The target is a PadR N-terminal domain-containing transcription regulator, with the sequence: MGAKISSDLIRGHTDTIVLAILKEGDSYGYEIYKKIIEKSEGQYELKEATLYSSFRRLEQEGCVTSYWGSETQGGRRKYYSMTASGETLYKRNRDDWEFTKEVIDKLL

The starting design is an 88-residue minibinder: SVDIPLFREKVEEFAKGMNLAFDELGGGFSEEQLQEVIEEIVSMVAEGKSKKEIHDYLKEKVKQVVDWNDRVEEFMREFKELLDENLN

Predicted structure:
């Protein structure tokens, strides 16, 4: 059985993970979902509703914007784009994570 | 017993995330409809309705606003997990 990251350890990091994906380029919700599953090699059991709640929160806070794709084939895709505020939040959260790892490593 | 304010927050977060995904599917609840659904779910919990009754309620409401597919079915499984984690 493959190891899964505990929900307690991953709690509060979804927004930062979403921003990390968007730092690589604009993307749409289900694509972001699949990228997270792939990059984590299935070790993060991400619920789709949790991910979409993150998109809503990040947009409400001005950290991402959204737009509808210009080319649709039987549907439409909502793309998300990281803002300058989103990049600032990402960098802060990334630094906080690095600091947290450093402190915890000293204690273990 | 159930912490109703905390449960409301969890249901609201779930429902709003789900509804945003429904928008991509060409459907979804209006803001007013979504609030009505959230309030009814919370009311059902406060009244001691079963997990099955609550799950069936949301399922029927979802069927009214979005075409059923595997993603919608997955949201309903996630809702069942939410109920299992927070209700007896």
């Amino acid at each position: 059985m493959g190891a899964k990251i505990s929900s307690d350890l991953i709690r509060g990091h979804t927004d930062t993970i979403v921003l990390a994906i968007l730092k690589e380029g604009d993307s749409y919700g289900y694509e972001i979902y699949k990228k997270i599953i792939e990059k984590s090699e299935g070790q993060y059991e991400l619920k789709e509703a949790t991910l979409y709640s993150s998109f809503r929160r990040l947009e409400q806070e001005g950290c991402v914007t959204s737009y509808w794709g210009s080319e649709t084939q039987g549907g439409r895709r909502k793309y998300y784009s990281m803002t300058a505020s989103g990049e600032t939040l990402y960098k802060r959260n990334r630094d906080d994570w690095e600091f947290t790892k450093e402190v915890i490593d000293k204690l273990l | 017993s159930v912490d109703i304010p905390l449960f409301r927050e969890k249901v609201e977060e779930f429902a709003k995330g789900m509804n945003l995904a429904f928008d991509e599917l060409g459907g979804g609840f209006s803001e007013e409809q979504l609030q009505e659904v959230i309030e009814e779910i919370v009311s059902m919990v406060a009244e001691g309705k079963s997990k099955k009754e609550i799950h069936d309620y949301l399922k029927e409401k979802v069927k009214q606003v979005v075409d059923w597919n595997d993603r919608v079915e997955e949201f309903m499984r996630e809702f069942k997990e939410l109920l299992d984690e927070n209700l007896n």

The site comprises the target's helical residues Tyr30, Glu48, Ala49, Tyr52, Ser53, Arg56 and Arg57, together with Lys47 in a loop and Trp68 and Lys78 in strands. The binder faces it with helices 1 and 4. Every structure and every effect on binding described here is predicted by computation, not measured. All substitutions are in the binder, and each variant is made from the running best and compared with it.

For binding to the target, Glu24→Asp is predicted to be detrimental. Glu24, in helix 1, lies against target Tyr52 and hydrogen-bonds to it. Aspartate keeps the charge but is one methylene shorter, so it may not reach the tyrosine, although the variant gives no reliable pose to confirm this.

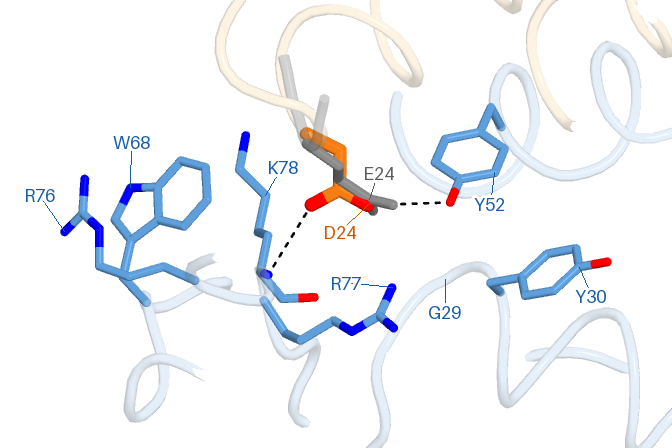
Glu24→Asp near target Tyr30, Tyr52 and Trp68, with the old side chain in gray, the new one in orange and target residues in blue. Here and below, any dashes link polar atoms that lie close in one sampled model; the text follows the consensus of the predictions, so the two can differ.

The Arg71→Leu variant shows far poorer predicted binding. From helix 4, Arg71 rests on target Tyr30, forms a salt bridge with Glu48 and hydrogen-bonds to Tyr52. The variant cannot be placed with confidence, but leucine can supply neither polar interaction, which probably accounts for the drop.

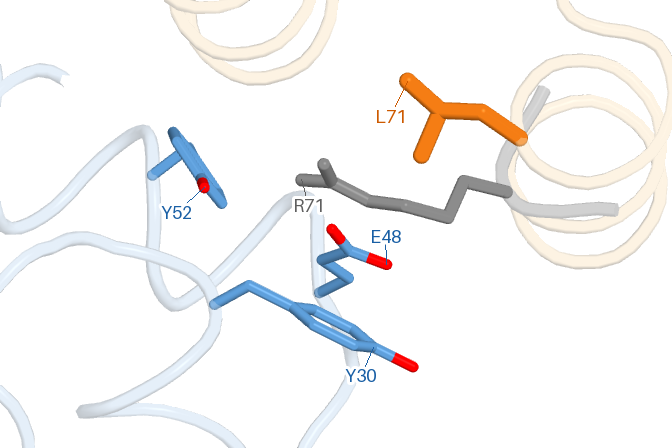
Arg71→Leu laid onto the earlier pose, beside target Tyr30, Glu48 and Tyr52.

The Glu78→Pro variant is expected to lose much of its affinity for the target. Binder Glu78, in helix 4, contacts target Lys47 and Glu48 and hydrogen-bonds to the backbone of Glu48 and Ala49. A proline side chain cannot make those bonds and tends to distort helices. Either effect could contribute, and the bound arrangement is uncertain.

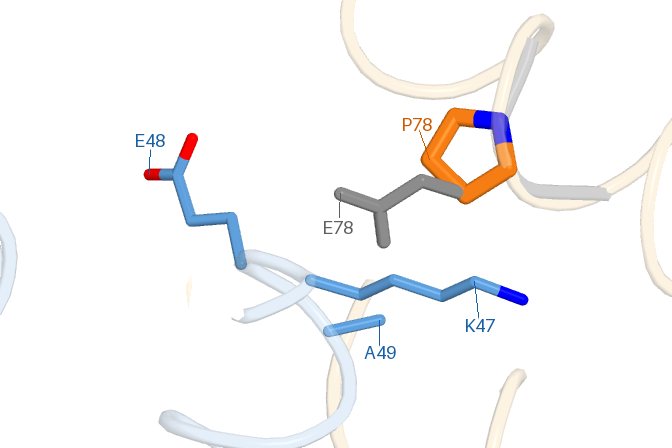
Glu78→Pro laid onto the earlier pose, beside target Lys47, Glu48 and Ala49.

Here Phe14→Arg sharply lowers computed binding. Phe14, in helix 1, covers the methyl group of target Ala49. No dependable pose emerges with arginine, whose charge is presumably a poor match for this nonpolar contact.

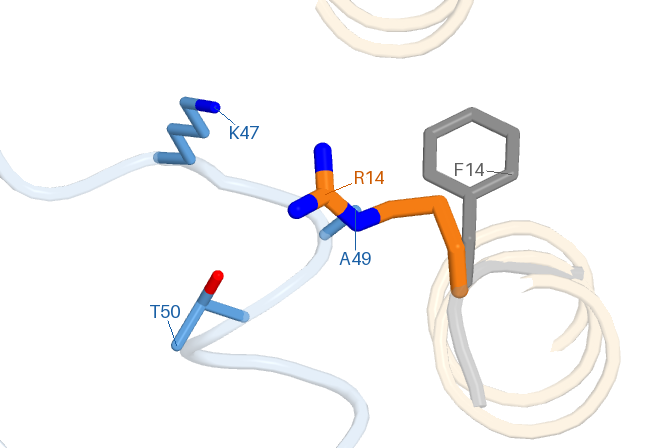
Phe14→Arg superposed on the earlier pose, with target Lys47, Ala49 and Thr50.

With Glu78→Leu, the binder is predicted to rank far below the running best, which is still the starting design. The variant has no well-defined placement. Leucine suits a helix, so the loss points to the missing carboxylate and its hydrogen bonds to the target backbone more than to helix distortion.

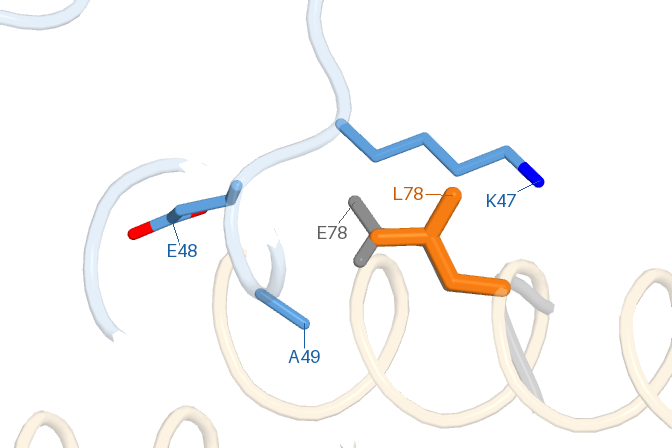
Glu78→Leu superposed on the earlier pose, with target Lys47, Glu48 and Ala49.

For modelled binding, Gly17→Ala is highly beneficial. Gly17, in helix 1, only grazes target Ala49, Tyr52 and Ser53, whereas alanine sits against all three. The added methyl group probably fills a small gap and may also steady the helix. This variant becomes the running best.

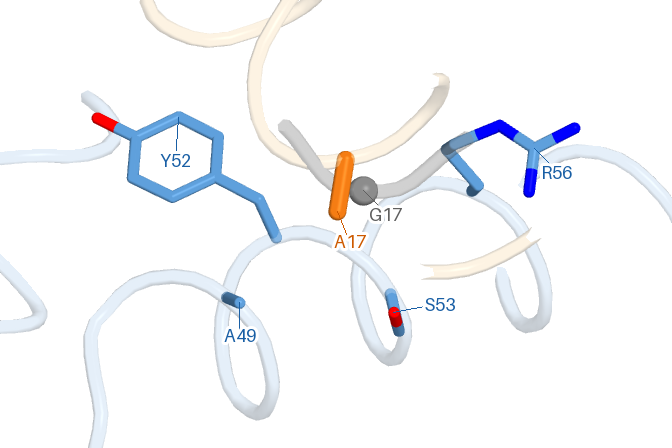
Gly17→Ala among target Ala49, Tyr52, Ser53 and Arg56.

The Glu78→Tyr variant shows far poorer computed binding, and its pose is unresolved. A bulky, neutral ring seems unable to replace the glutamate carboxylate at the backbone of target Glu48 and Ala49, even with a hydroxyl group available.

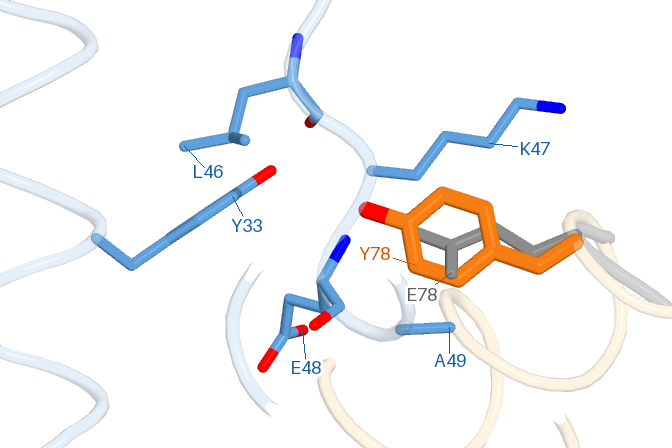
Glu78→Tyr laid onto the earlier pose, near target Lys47, Glu48 and Ala49.

The Leu25→Met variant is expected to keep roughly the affinity of the running best. Neither side chain makes a persistent contact with the target from this helix 1 position, so the exchange of similar nonpolar residues appears to matter little. Leu25 is retained.

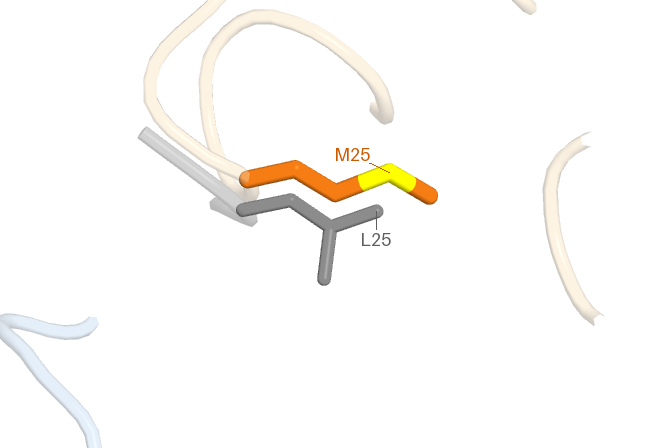
Leu25→Met, with no target residue close enough to be drawn.

Here Asp23→Glu raises predicted binding. Asp23, in helix 1, lies against target Trp68. Glutamate keeps that contact and adds a salt bridge with target Lys78, probably because its extra methylene brings the charge within reach. Although binder Glu78 no longer packs against target Glu48, the variant becomes the running best, carrying Ala17 and Glu23.

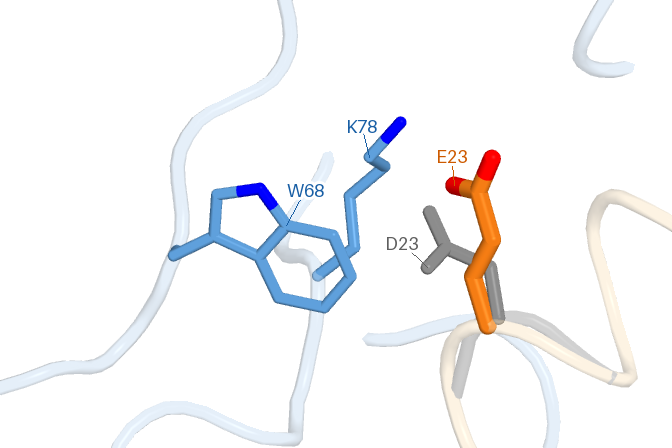
Asp23→Glu beside target Trp68 and Lys78.

With Leu20→Trp, the binder is predicted to rank far below the running best. Leu20, in helix 1, contacts target Tyr52, Arg56 and Lys78. Tryptophan instead meets Gly29, Tyr52 and Phe55 and hydrogen-bonds to Tyr80. Meanwhile binder Glu13 and Ala17 lose their packing against target Ser53, and binder Phe14 leaves target Ala49. The large ring apparently gains its own contacts at the cost of the fit along the helix.

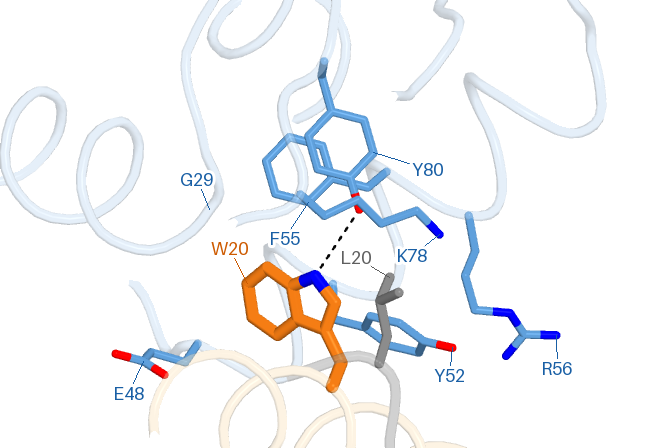
Leu20→Trp among target Gly29, Tyr52, Phe55, Arg56 and Tyr80.

For binding to the target, Glu74→Asn is computed to be beneficial. Glu74, in helix 4, has no stable partner on the target, whereas asparagine hydrogen-bonds to target Glu48. The neutral amide can donate to a carboxylate that glutamate would tend to repel. Elsewhere, binder Glu78 regains its packing against Glu48, and binder Glu13 trades a hydrogen bond to target Ser53 and a salt bridge with Arg56 for a salt bridge with Arg57. Asn74 joins Ala17 and Glu23 in the running best.

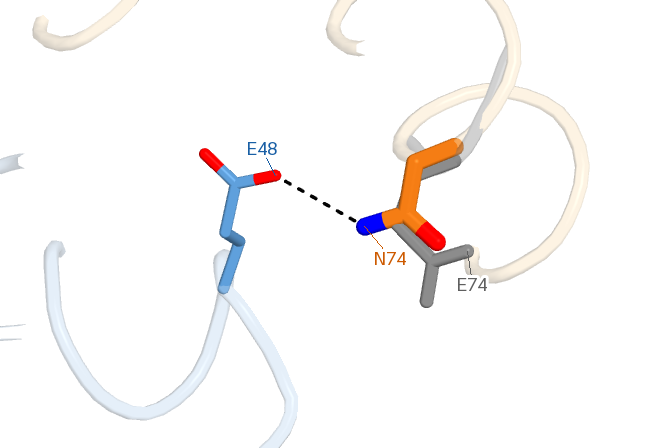
Glu74→Asn beside target Glu48.

The Glu85→Tyr variant shows essentially unchanged predicted binding. Glu85, in helix 4, forms a salt bridge with target Lys47, and tyrosine makes no lasting contact in its place. The bridge may be dispensable because binder Glu81 also pairs with that lysine. The substitution is not carried forward.

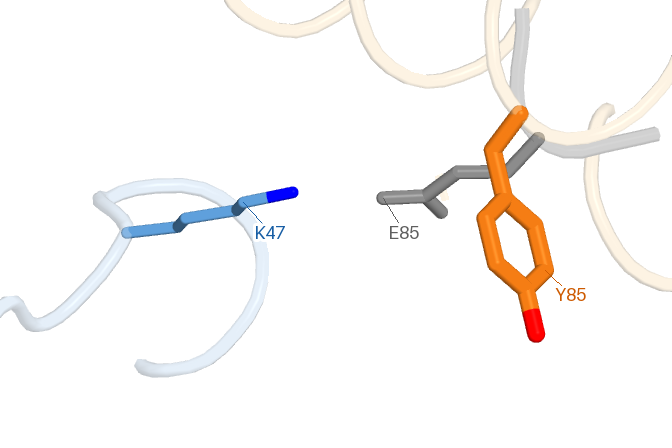
Glu85→Tyr beside target Lys47.

The Glu78→Lys variant is expected to suffer a large loss of affinity. No reliable pose is obtained, but a lysine side chain cannot accept hydrogen bonds from the target backbone as glutamate can. Its positive charge may also repel target Lys47.

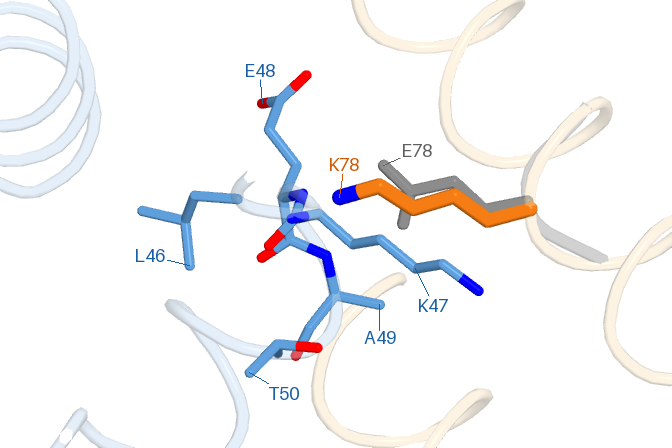
Glu78→Lys laid onto the earlier pose, near target Lys47, Glu48 and Ala49.

Here Glu78→Leu, now made in the current running best, lowers modelled binding. Leucine still touches target Lys47 but gives up the packing against Glu48 and the backbone hydrogen bonds. Binder Asn74 also loses its bond to Glu48, and binder Glu13 shifts its polar contacts from target Arg57 back to Ser53 and Arg56. The penalty is smaller than in the starting design, perhaps because the improved interface better withstands the loss.

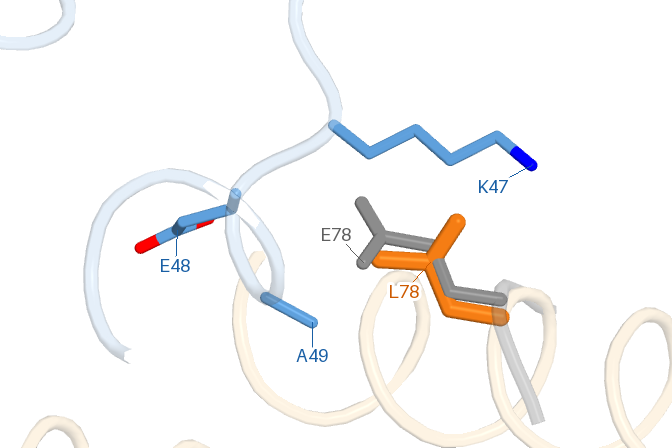
Glu78→Leu beside target Lys47, Glu48 and Ala49.

With Glu78→Trp, the binder is predicted to rank below the running best. Tryptophan preserves packing against target Lys47 and Glu48 but not the backbone hydrogen bonds, which suggests that packing alone is insufficient here. Binder Ala17 also loses contact with target Ala49, binder Glu23 loses its bridge to target Lys78, and binder Glu13 again turns from target Arg57 to Ser53 and Arg56.

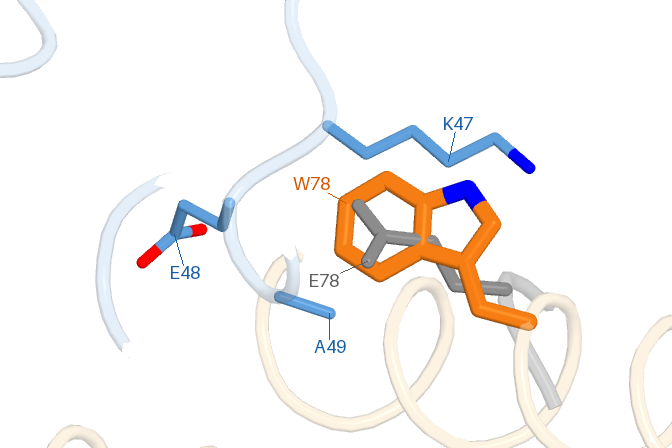
Glu78→Trp beside target Lys47, Glu48 and Ala49.

For predicted binding, Arg71→Phe is severely detrimental. The ring lies against target Tyr30, Glu48 and Tyr52, the same partners as arginine, but without the salt bridge or hydrogen bond. Binder Asn74 gains packing against Glu48, while binder Glu78 now sits close to that residue's like charge and binder Glu13 loses target Ser53 and Arg57. Together with the leucine variant, this implies that position 71 depends on arginine's charge and hydrogen bonding.

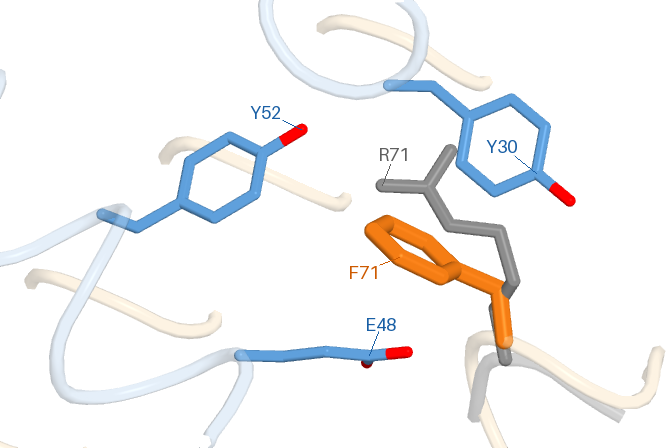
Arg71→Phe among target Tyr30, Glu48 and Tyr52.

The Glu23→Leu variant shows far poorer computed binding. The binder adopts a different pose, in which position 23 leaves target Trp68 and Lys78, lies against Glu48, Ala49 and Tyr52, and makes a backbone hydrogen bond to Tyr52. These new contacts reflect a displaced binder, and suggest that an acidic residue here helps hold the original arrangement.

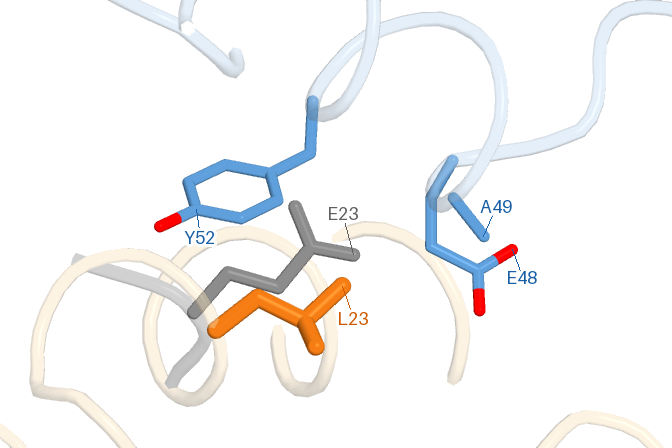
Glu23→Leu with the old binder laid onto the new pose, beside target Glu48, Ala49 and Tyr52.

The Leu20→Asp variant is expected to keep about the affinity of the running best. Packing against target Tyr52 and Arg56 gives way to a salt bridge with Arg56, and binder Lys16 no longer holds a like charge near that arginine. Binder Glu24 gains contacts with target Trp68 and Lys78, while binder Glu23 loses its salt bridge. The gains and losses appear to cancel, and Leu20 stays.

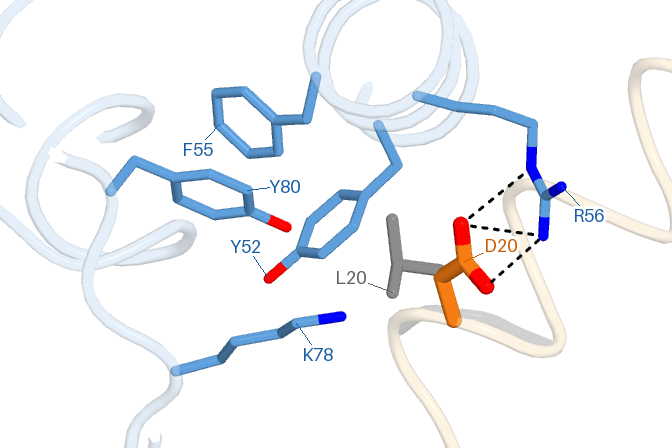
Leu20→Asp near target Tyr52, Arg56 and Lys78.

The best design overall carries Gly17→Ala, Asp23→Glu and Glu74→Asn. It is predicted to bind far better than the start, with a confidently modelled interface. Its sequence is: SVDIPLFREKVEEFAKAMNLAFEELGGGFSEEQLQEVIEEIVSMVAEGKSKKEIHDYLKEKVKQVVDWNDRVENFMREFKELLDENLN

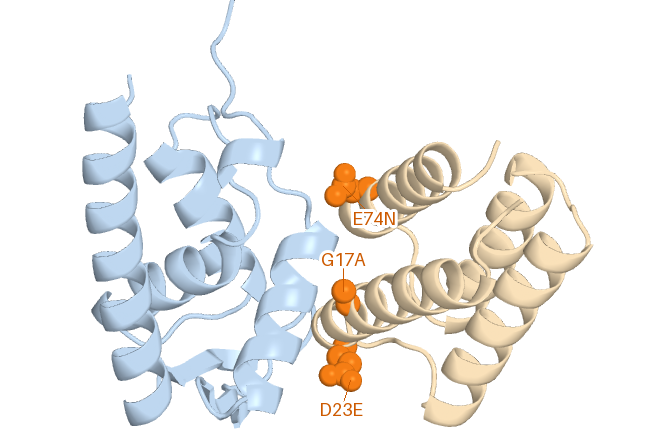
The final complex, with the target in pale blue, the binder in pale orange and the side chains of Ala17, Glu23 and Asn74 as orange spheres.

The predictions favor a binder whose helix 4 meets the region around target Glu48 with specific polar groups: arginine at 71 for a salt bridge and a hydrogen bond to target Tyr52, asparagine at 74 as a neutral donor, and glutamate at 78 to engage the target backbone. On helix 1 they favor phenylalanine at 14 over target Ala49, and alanine at 17 against target Ala49, Tyr52 and Ser53. Glutamate is preferred to the shorter aspartate at both 23 and 24, where it reaches target Lys78 and Tyr52 respectively.

Binder position 20 accepts either leucine or aspartate, while 25 tolerates methionine and 85 tolerates tyrosine. The predictions argue against tryptophan's bulk at 20, a positive charge at 14, nonpolar residues at 23 or 71, and every tested replacement of Glu78.